The starting design is a 116-residue nanobody modelled against holo-[acyl-carrier-protein] synthase from the Terrabacteria group.

Target sequence: MLRTGVDIIEIERVRAAIDAHGERFLRRVYTEAELACCGDRVESLAARFAAKEAVAKALGIGVWREGVGWTDIEVLRNECGAPVLHLHGAAAALAAEQGLVTWSLSLSHHRTQAVAFVIAMGET

Starting nanobody: EVQLVESGGGLVQPGRSLTLSCAASGSTSFIYAMGWYRQAPGKQRELVAAINDRGTEYADSVKGRFTISRDNAKNSIYLQMNSLRPEDTALYYCAENDIFGDGLYWGQGTQVTVSS

In silico complex, binder last:
């Protein structure tokens, strides 16, 4: 089984949400580890937002997203600076249900947009 | 705070069509999804159709007859209801979910009555 997901977001959408809602937005969407990883770099936060959406697409999550939280899809960095995906809660349960065991994630951005691409593979 | 304004309801004969509209206004910081629910007398509120950036979702009872669409520039959705049946009679609610989604935000509803 092979699944993919891709998402692009305007960095200004994330900046505007931070400007309007501050810590409420940040703590709703990101884990403490993600916030520590990104600091105040809005482009890094936007890329992780896109990653959460890309993973949702790969899992086939419905329109309302009910049951899958934003922090169930966590994007950190390894020692080489590459993105590493961690699934928790309902996202982890959906991945297990579908037999998706191997995940590969790539992030990129320019000045205005951030993009995330994910591949998920299962044993079958 | 987000405000949802529905319009387009009314009394129609079976087999006819209606188009419902819903506009979101106010503090719309990050609307994630919008959709339509309906509630007939004595029944629970049920999903009719929903739409976000990933696609659309329909109740089985309306597939092939109802079409949801969205105009992102206006923060609006539409429900085209074709081949209406008496069992489609209900109060139709617009709903939205923003990023803080502790629950759905609802409009006041618009009545659709399908009767001979």
């Amino acid at each position: 089984m092979l699944r993919t997901g891709v998402d692009i977001i305007e960095i200004e959408r994330v900046r505007a949400a931070i400007d309007a809602h501050g810590e409420r937005f940040l703590r709703r969407v990101y884990t403490e580890a993600e916030l520590a990883c990104c600091g105040d770099r809005v482009e890094s936060l936007a890329a992780r937002f896109a990653a959460k959406e890309a993973v949702a697409k790969a899992l086939g999550i419905g329109v309302w997203r009910e049951g899958v939280g934003w922090t169930d899809i966590e994007v950190l960095r390894n020692e080489c600076g590459a993105p590493v995906l961690h699934l928790h809660g309902a996202a982890a349960a959906l991945a297990a249900e579908q037999g998706l065991v191997t995940w590969s994630l790539s992030l990129s951005h320019h000045r205005t947009q951030a993009v995330a691409f994910v591949i998920a593979m299962g044993e079958t | 705070e987000v405000q949802l304004v529905e319009s387009g309801g009314g009394l129609v004969q079976p087999g006819r069509s209606l188009t419902l509209s819903c506009a979101a206004s106010g503090s719309t910081s990050f609307i994630y999804a919008m959709g339509w629910y309906r509630q007939a007398p004595g029944k629970q509120r049920e999903l009719v159709a929903a739409i976000n950036d990933r696609g659309t979702e329909y109740a089985d009872s309306v597939k092939g007859r109802f079409t949801i669409s969205r105009d992102n520039a206006k923060n609006s959705i539409y429900l085209q209801m074709n081949s209406l049946r008496p069992e489609d009679t209900a109060l139709y609610y617009c709903a939205e979910n923003d990023i803080f989604g502790d629950g759905l935000y609802w409009g006041q509803g618009t009545q659709v009555t399908v009767s001979s």

Numbering runs sequentially along each chain, not by an antibody scheme. All structures and binding outcomes here come from calculation, not measurement.

The nanobody's CDR3 lays Ile99 and Phe100 against a helical, largely hydrophobic target surface, with CDR1 alongside. Its Tyr32 and Arg54 reach target Glu53. A target loop presents Val63 and Trp64, and the tryptophan rests among binder Ala33, Tyr37, Ala50, Asn97 and Leu104. Each variant is compared with its parent, the best design so far.

## Variant 1

Phe30→Gly removes a CDR1 ring that lies against target Arg13 and Phe49. Predicted binding is essentially unchanged, and the parent stays. Glycine only grazes target His21, so the ring's contacts appear dispensable in this background.

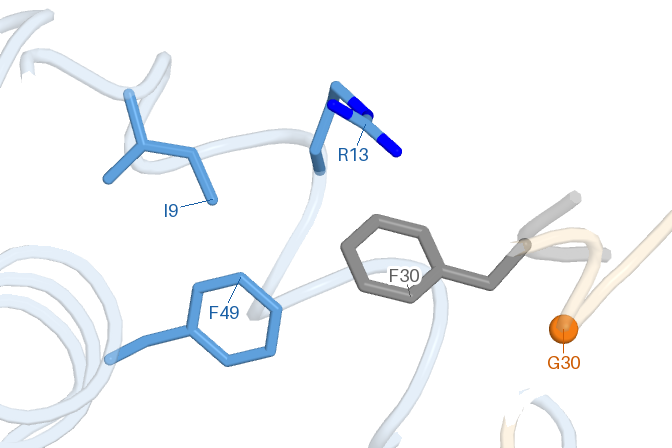
Phe30→Gly, with the old side chain gray, the new residue orange, and target Ile9, Arg13 and Phe49 blue. Dashes in these pictures mark polar contacts in a single prediction; some don't hold up in repeat predictions, and the text doesn't count them.

## Variant 2

Ile99→Thr alters a CDR3 residue nestled among target Phe25, Val29, Phe49 and Trp70, its backbone hydrogen-bonded to Arg28. The calculation disfavors it. No reliable pose emerges, but a smaller, polar side chain plausibly suits this oily pocket poorly.

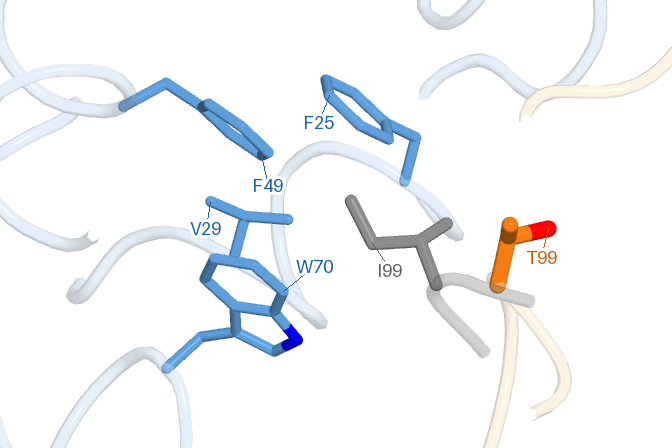
Ile99→Thr laid onto the parent's pose, with target Phe25, Val29, Phe49 and Trp70.

## Variant 3

Phe100→Arg and Asp102→Trp come together in CDR3. Phe100 contacts target His21, Arg24, Phe25 and Arg28, while Asp102 hardly reaches Arg24. Predicted binding is greatly reduced. The complex cannot be modelled with confidence. Placing arginine beside two target arginines may be costly, though the bulky tryptophan could also contribute.

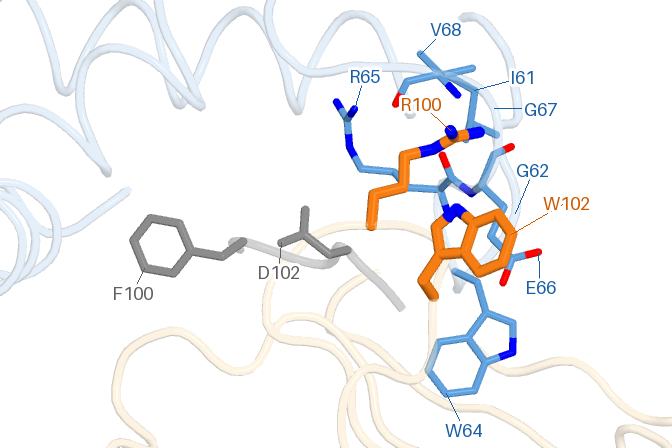
Phe100→Arg and Asp102→Trp laid onto the parent's pose, with target residues including Trp64, Arg65 and Glu66.

## Variant 4

Ala50→Arg enlarges a CDR2 residue that touches target Val63 and Trp64. The mutation is expected to reduce affinity. Its pose is uncertain; a long, charged side chain probably crowds the space these hydrophobic residues occupy.

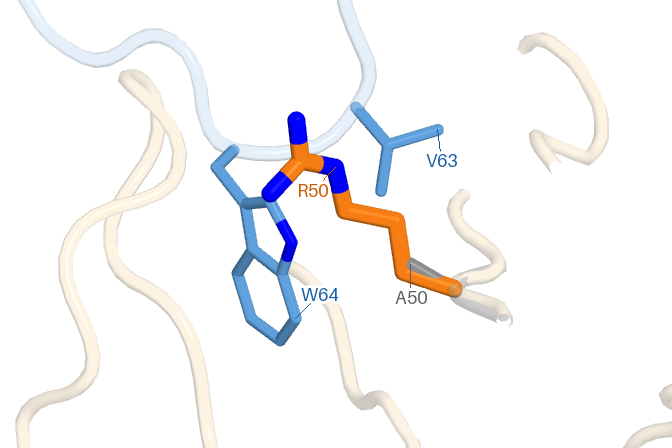
Ala50→Arg laid onto the parent's pose, with target Val63 and Trp64.

## Variant 5

Glu96→Leu replaces a CDR3 acid that only brushes target Trp64. Predicted binding is improved, and this variant becomes the parent. Leucine has just as little contact, but binder Ile31 gains a backbone hydrogen bond to target Arg13, and binder Arg54 settles against target Glu53. The benefit may be indirect, through loop conformation.

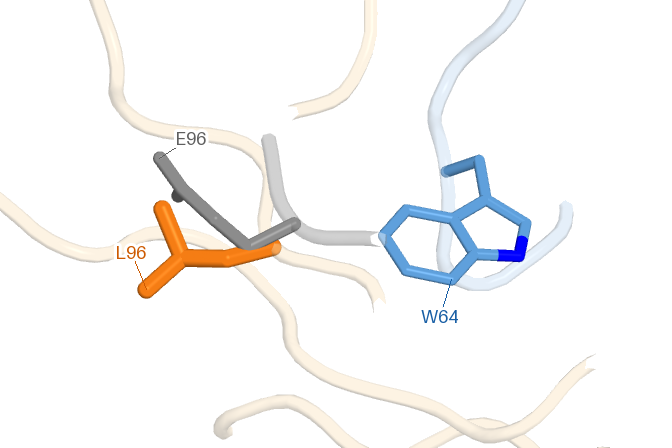
Glu96→Leu near target Trp64.

## Variant 6

Arg54→Lys is paired with Asn97→Ile. Arg54, in CDR2, forms a salt bridge with target Glu53 and hydrogen bonds to the Ile61 and Gly62 backbone; Asn97, in CDR3, touches target Trp64. The calculation strongly disfavors the pair and gives no dependable pose. Lysine keeps the charge but lacks arginine's spread of hydrogen-bond donors, a possible cost that cannot be separated from the second mutation.

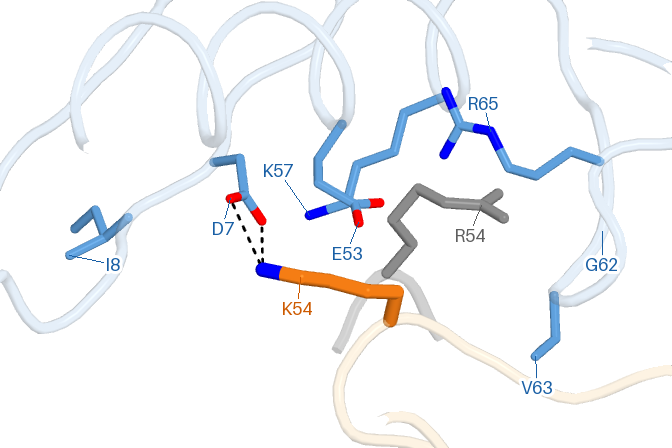
Arg54→Lys with target residues including Glu53, Lys57 and Gly62.

## Variant 7

Asn52→Gln lengthens a CDR2 side chain that touches target Val63 and hydrogen-bonds to its backbone. Predicted binding is reduced. Glutamine keeps the contact but loses the bond, probably because the extra methylene displaces its amide.

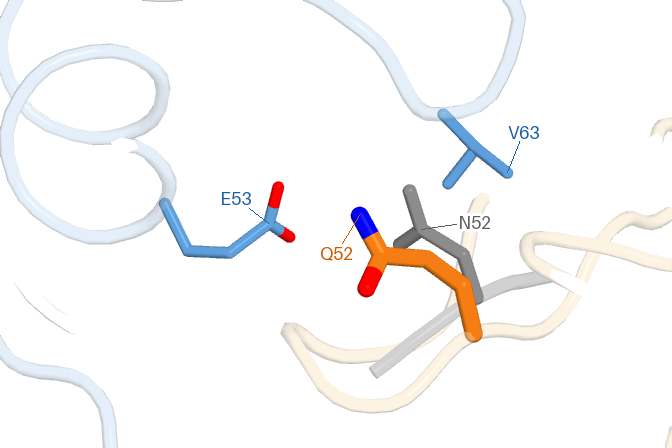
Asn52→Gln with target Glu53 and Val63.

## Variant 8

Phe30→Gly now accompanies Glu57→Tyr. In this parent, Phe30 contacts target Arg13, Ala17, Phe25 and Phe49, and Glu57 of CDR2 hydrogen-bonds to the target's Val63 backbone. A large reduction in affinity is expected.

Gly30 has no stable contact and Tyr57 merely skims Val63. Binder Arg54 also loses its bonds to the target loop, and binder Ile99 leaves target Val29. Glycine alone was tolerated earlier, which points toward the tyrosine or the combination, although the parent differs.

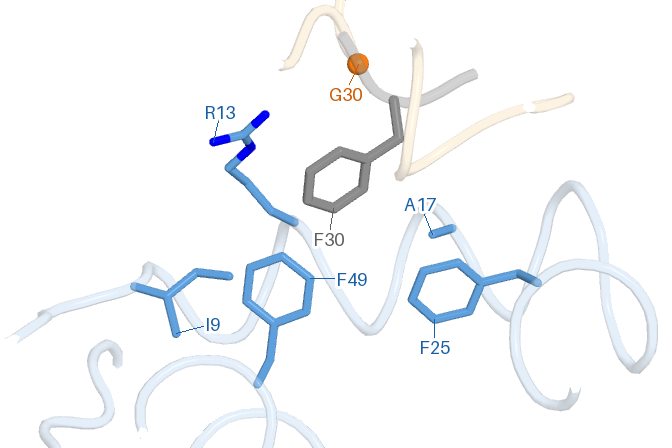
Phe30→Gly with target Ile9, Arg13, Ala17, Phe25 and Phe49.

## Variant 9

Leu104→Ile moves the branch point of a CDR3 side chain resting on target Trp64. This mutation is disfavored by the calculation. Isoleucine still meets Trp64, so the contacts do not explain the loss.

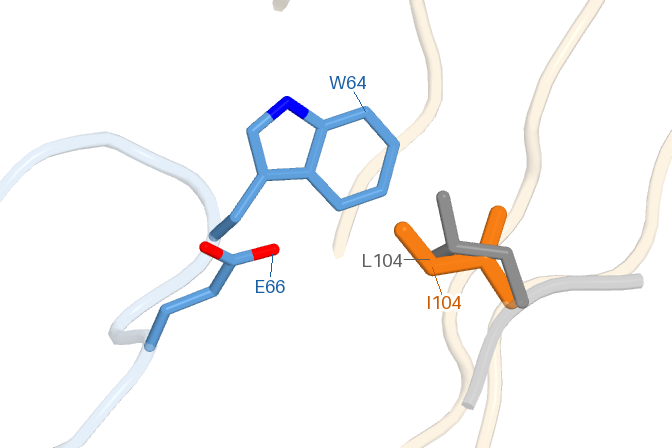
Leu104→Ile with target Trp64 and Glu66.

## Variant 10

Ile99→Thr is repeated in the Leu96 parent, where isoleucine still sits among target Phe25, Val29, Phe49 and Trp70. Predicted binding is again reduced. Threonine keeps the backbone bond to target Arg28 but loses the pocket contacts, and binder Phe100 no longer leans on Arg28. Hydrophobic filling appears to matter here.

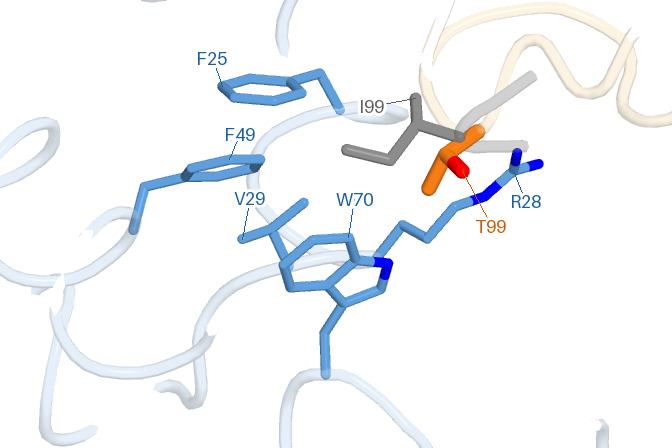
Ile99→Thr with target Phe25, Arg28, Val29, Phe49 and Trp70.

## Variant 11

Tyr32→Ser shortens a CDR1 residue that hydrogen-bonds to target Glu53 and lies against Glu53, Arg65 and Trp70. The change is expected to reduce affinity. Serine makes no lasting contact, and binder Ile31 loses its bond to target Arg13, although binder Asp102 gains a salt bridge to target Arg24. A hydroxyl without the ring's reach seems insufficient.

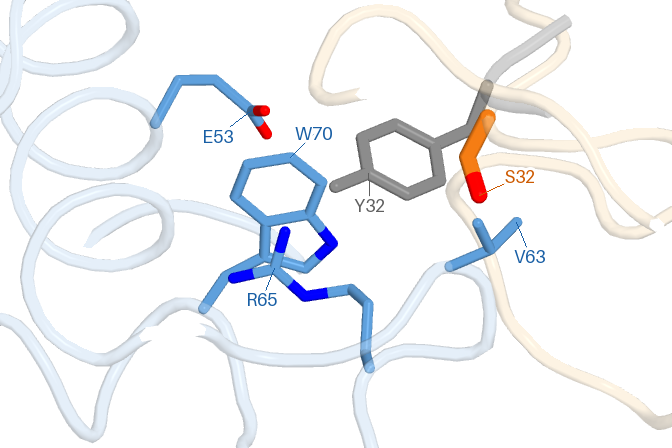
Tyr32→Ser with target Glu53, Val63, Arg65 and Trp70.

## Variant 12

Tyr32→Lys puts a positive charge in place of the same ring beside target Glu53. The calculation favors the parent. Lysine pairs with target Glu66 instead, and binder Ile31 and Asp102 change as they did with serine. The new salt bridges apparently cannot repay the lost packing and hydrogen bonds.

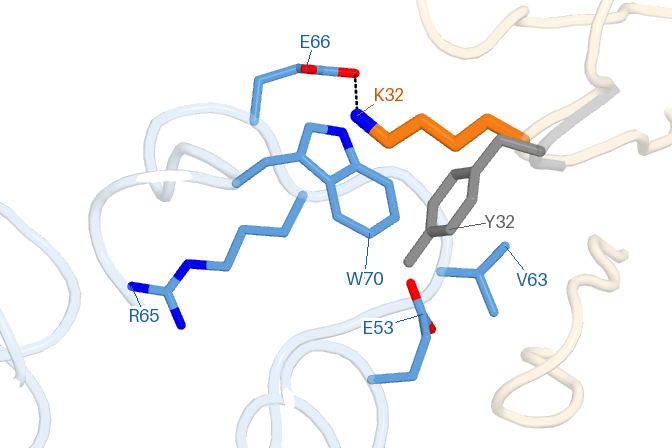
Tyr32→Lys with target residues including Glu53, Arg65 and Glu66.

## Variant 13

Gly55→Arg in CDR2 and Gly101→Asp in CDR3 add side chains where glycines scarcely contact target Val63 and Arg28, respectively. The pair is expected to enhance affinity, and both are carried forward.

Arg55 lies along target Lys57 and Val63, despite the lysine's like charge, and hydrogen-bonds to the Ile61 and Gly62 backbone. Asp101 bonds through its own backbone to target Arg28, and binder Arg54 is no longer close to target Arg65. Either mutation, or both, could supply the gain.

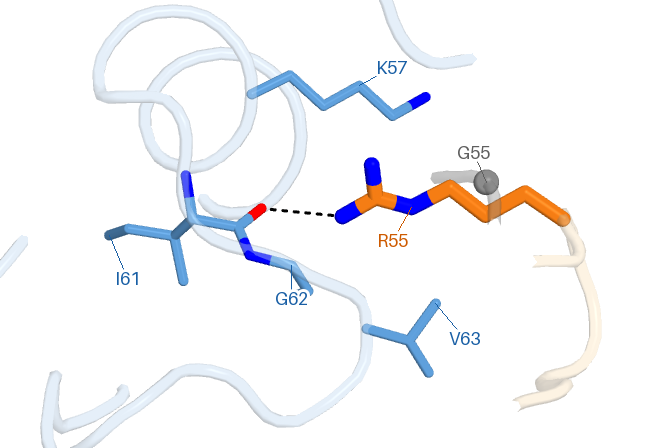
Gly55→Arg with target Lys57, Ile61, Gly62 and Val63.

## Variant 14

Ala95→Leu and Ile99→Gly both alter CDR3. Ala95 touches target Trp64, and Ile99 touches target Phe25, Phe49 and Trp70. Predicted binding is sharply reduced. No trustworthy pose results; an emptied pocket and crowding at Trp64 are both plausible causes.

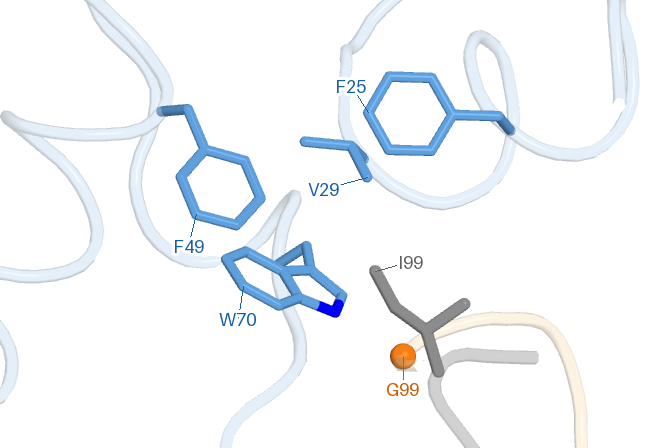
Ile99→Gly with target Phe25, Val29, Phe49 and Trp70.

## Variant 15

Tyr32→Ala leaves a methyl group where the ring meets target Glu53, Arg65 and Trp70. The calculation disfavors the mutation. Alanine holds no consistent contact, suggesting, as with serine and lysine, that tyrosine's ring and distant hydroxyl are hard to replace.

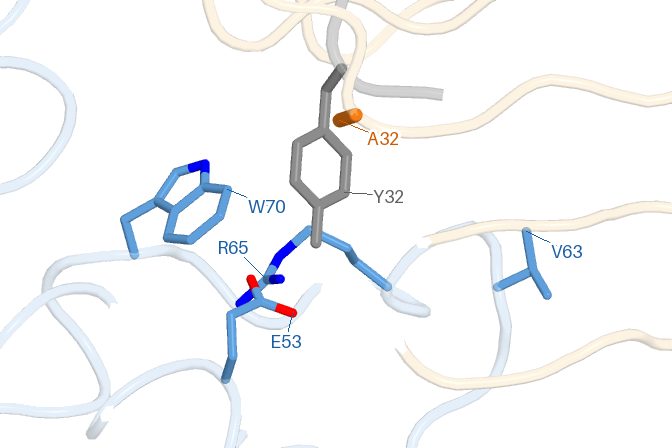
Tyr32→Ala with target Glu53, Val63, Arg65 and Trp70.

## Variant 16

Ile99→Arg introduces charge where isoleucine contacts target Phe25, Phe49 and Trp70. It is expected to reduce affinity severely. The binder's placement becomes uncertain, probably because this pocket accommodates neither the length nor the charge.

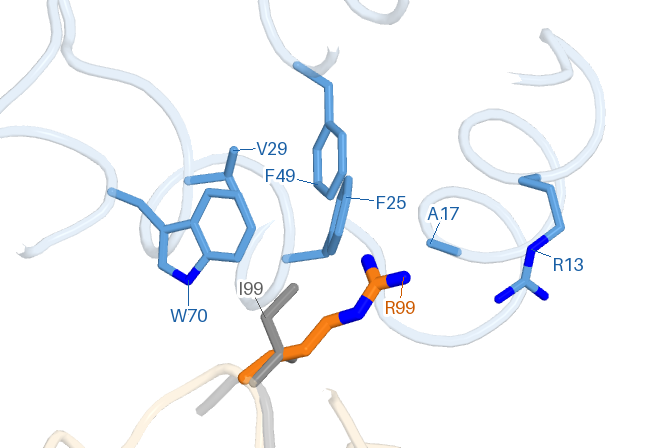
Ile99→Arg laid onto the parent's pose, with target residues including Phe25, Phe49 and Trp70.

## Variant 17

Arg54→Ser trims a residue that, with Arg55 beside it, now forms salt bridges to target Asp7 and Glu53. The calculation favors this variant, which becomes the parent. Serine hydrogen-bonds to target Asp7 and Lys57, while binder Arg55 takes up the bridge to Glu53. Removing one of two adjacent arginines may ease crowding and repulsion near target Lys57 and Arg65.

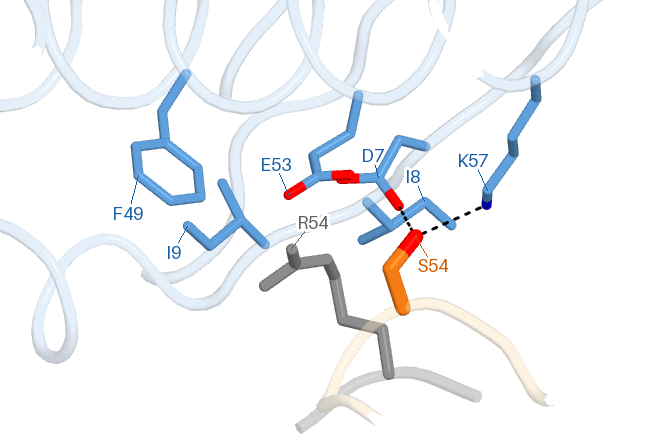
Arg54→Ser with target residues including Asp7, Glu53 and Lys57.

## Variant 18

Ser54→Arg and Arg55→Gly shift the arginine back one position. Ser54 bonds to target Asp7 and Lys57, while Arg55 engages target Glu53, Lys57 and the Ile61–Val63 stretch. Predicted binding is reduced, so the parent stays.

Arg54 takes over the salt bridge and backbone bonds, and binder Ile31 and Asn52 regain hydrogen bonds. However, serine's bonds are gone and Gly55 hardly meets target Val63, which may account for the loss.

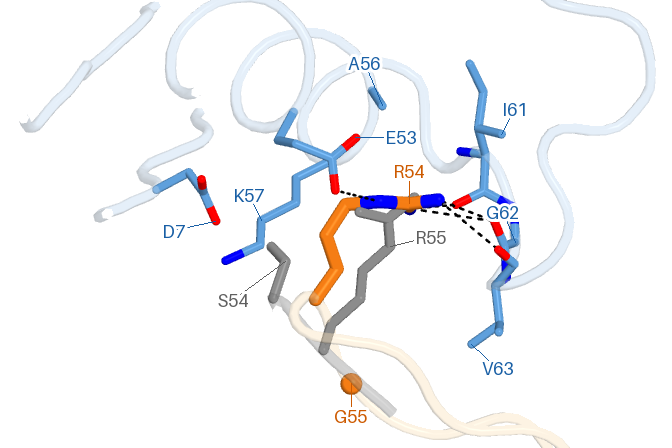
Ser54→Arg and Arg55→Gly with target residues including Asp7, Glu53, Lys57 and Val63.

## The best design and what the target wants

Variant 17 is the best overall, carrying Arg54→Ser, Gly55→Arg, Glu96→Leu and Gly101→Asp. Its predicted binding is greatly improved over the start, and its interface is modelled with confidence.

Final sequence: EVQLVESGGGLVQPGRSLTLSCAASGSTSFIYAMGWYRQAPGKQRELVAAINDSRTEYADSVKGRFTISRDNAKNSIYLQMNSLRPEDTALYYCALNDIFDDGLYWGQGTQVTVSS

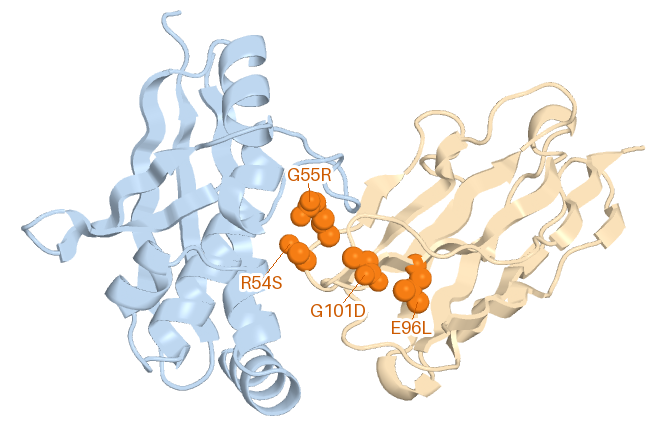
The final complex, with the target pale blue, the binder pale orange, and side chains that differ from the start as orange spheres.

On the helical surface, the predictions favor hydrophobic binder residues: isoleucine at 99 against target Phe49 and Trp70, and probably phenylalanine at 100. They also favor tyrosine at 32, which combines packing with a hydrogen bond to target Glu53. Leucine is preferred to glutamate at 96, apparently indirectly, while the separate value of Asp101 is unresolved.

Along the target loop, the preferred binder has serine at 54 and arginine at 55, the latter reaching both Glu53 and the loop backbone. Asparagine at 52, a small residue at 50 and leucine at 104 suit target Val63 and Trp64.

The predictions argue against polar or charged residues at 99, trading Tyr32 for a small or charged residue, and crowding the target's Trp64. Even conservative exchanges at 52 and 104 are disfavored, suggesting that this target is as sensitive to side-chain shape as to chemical class.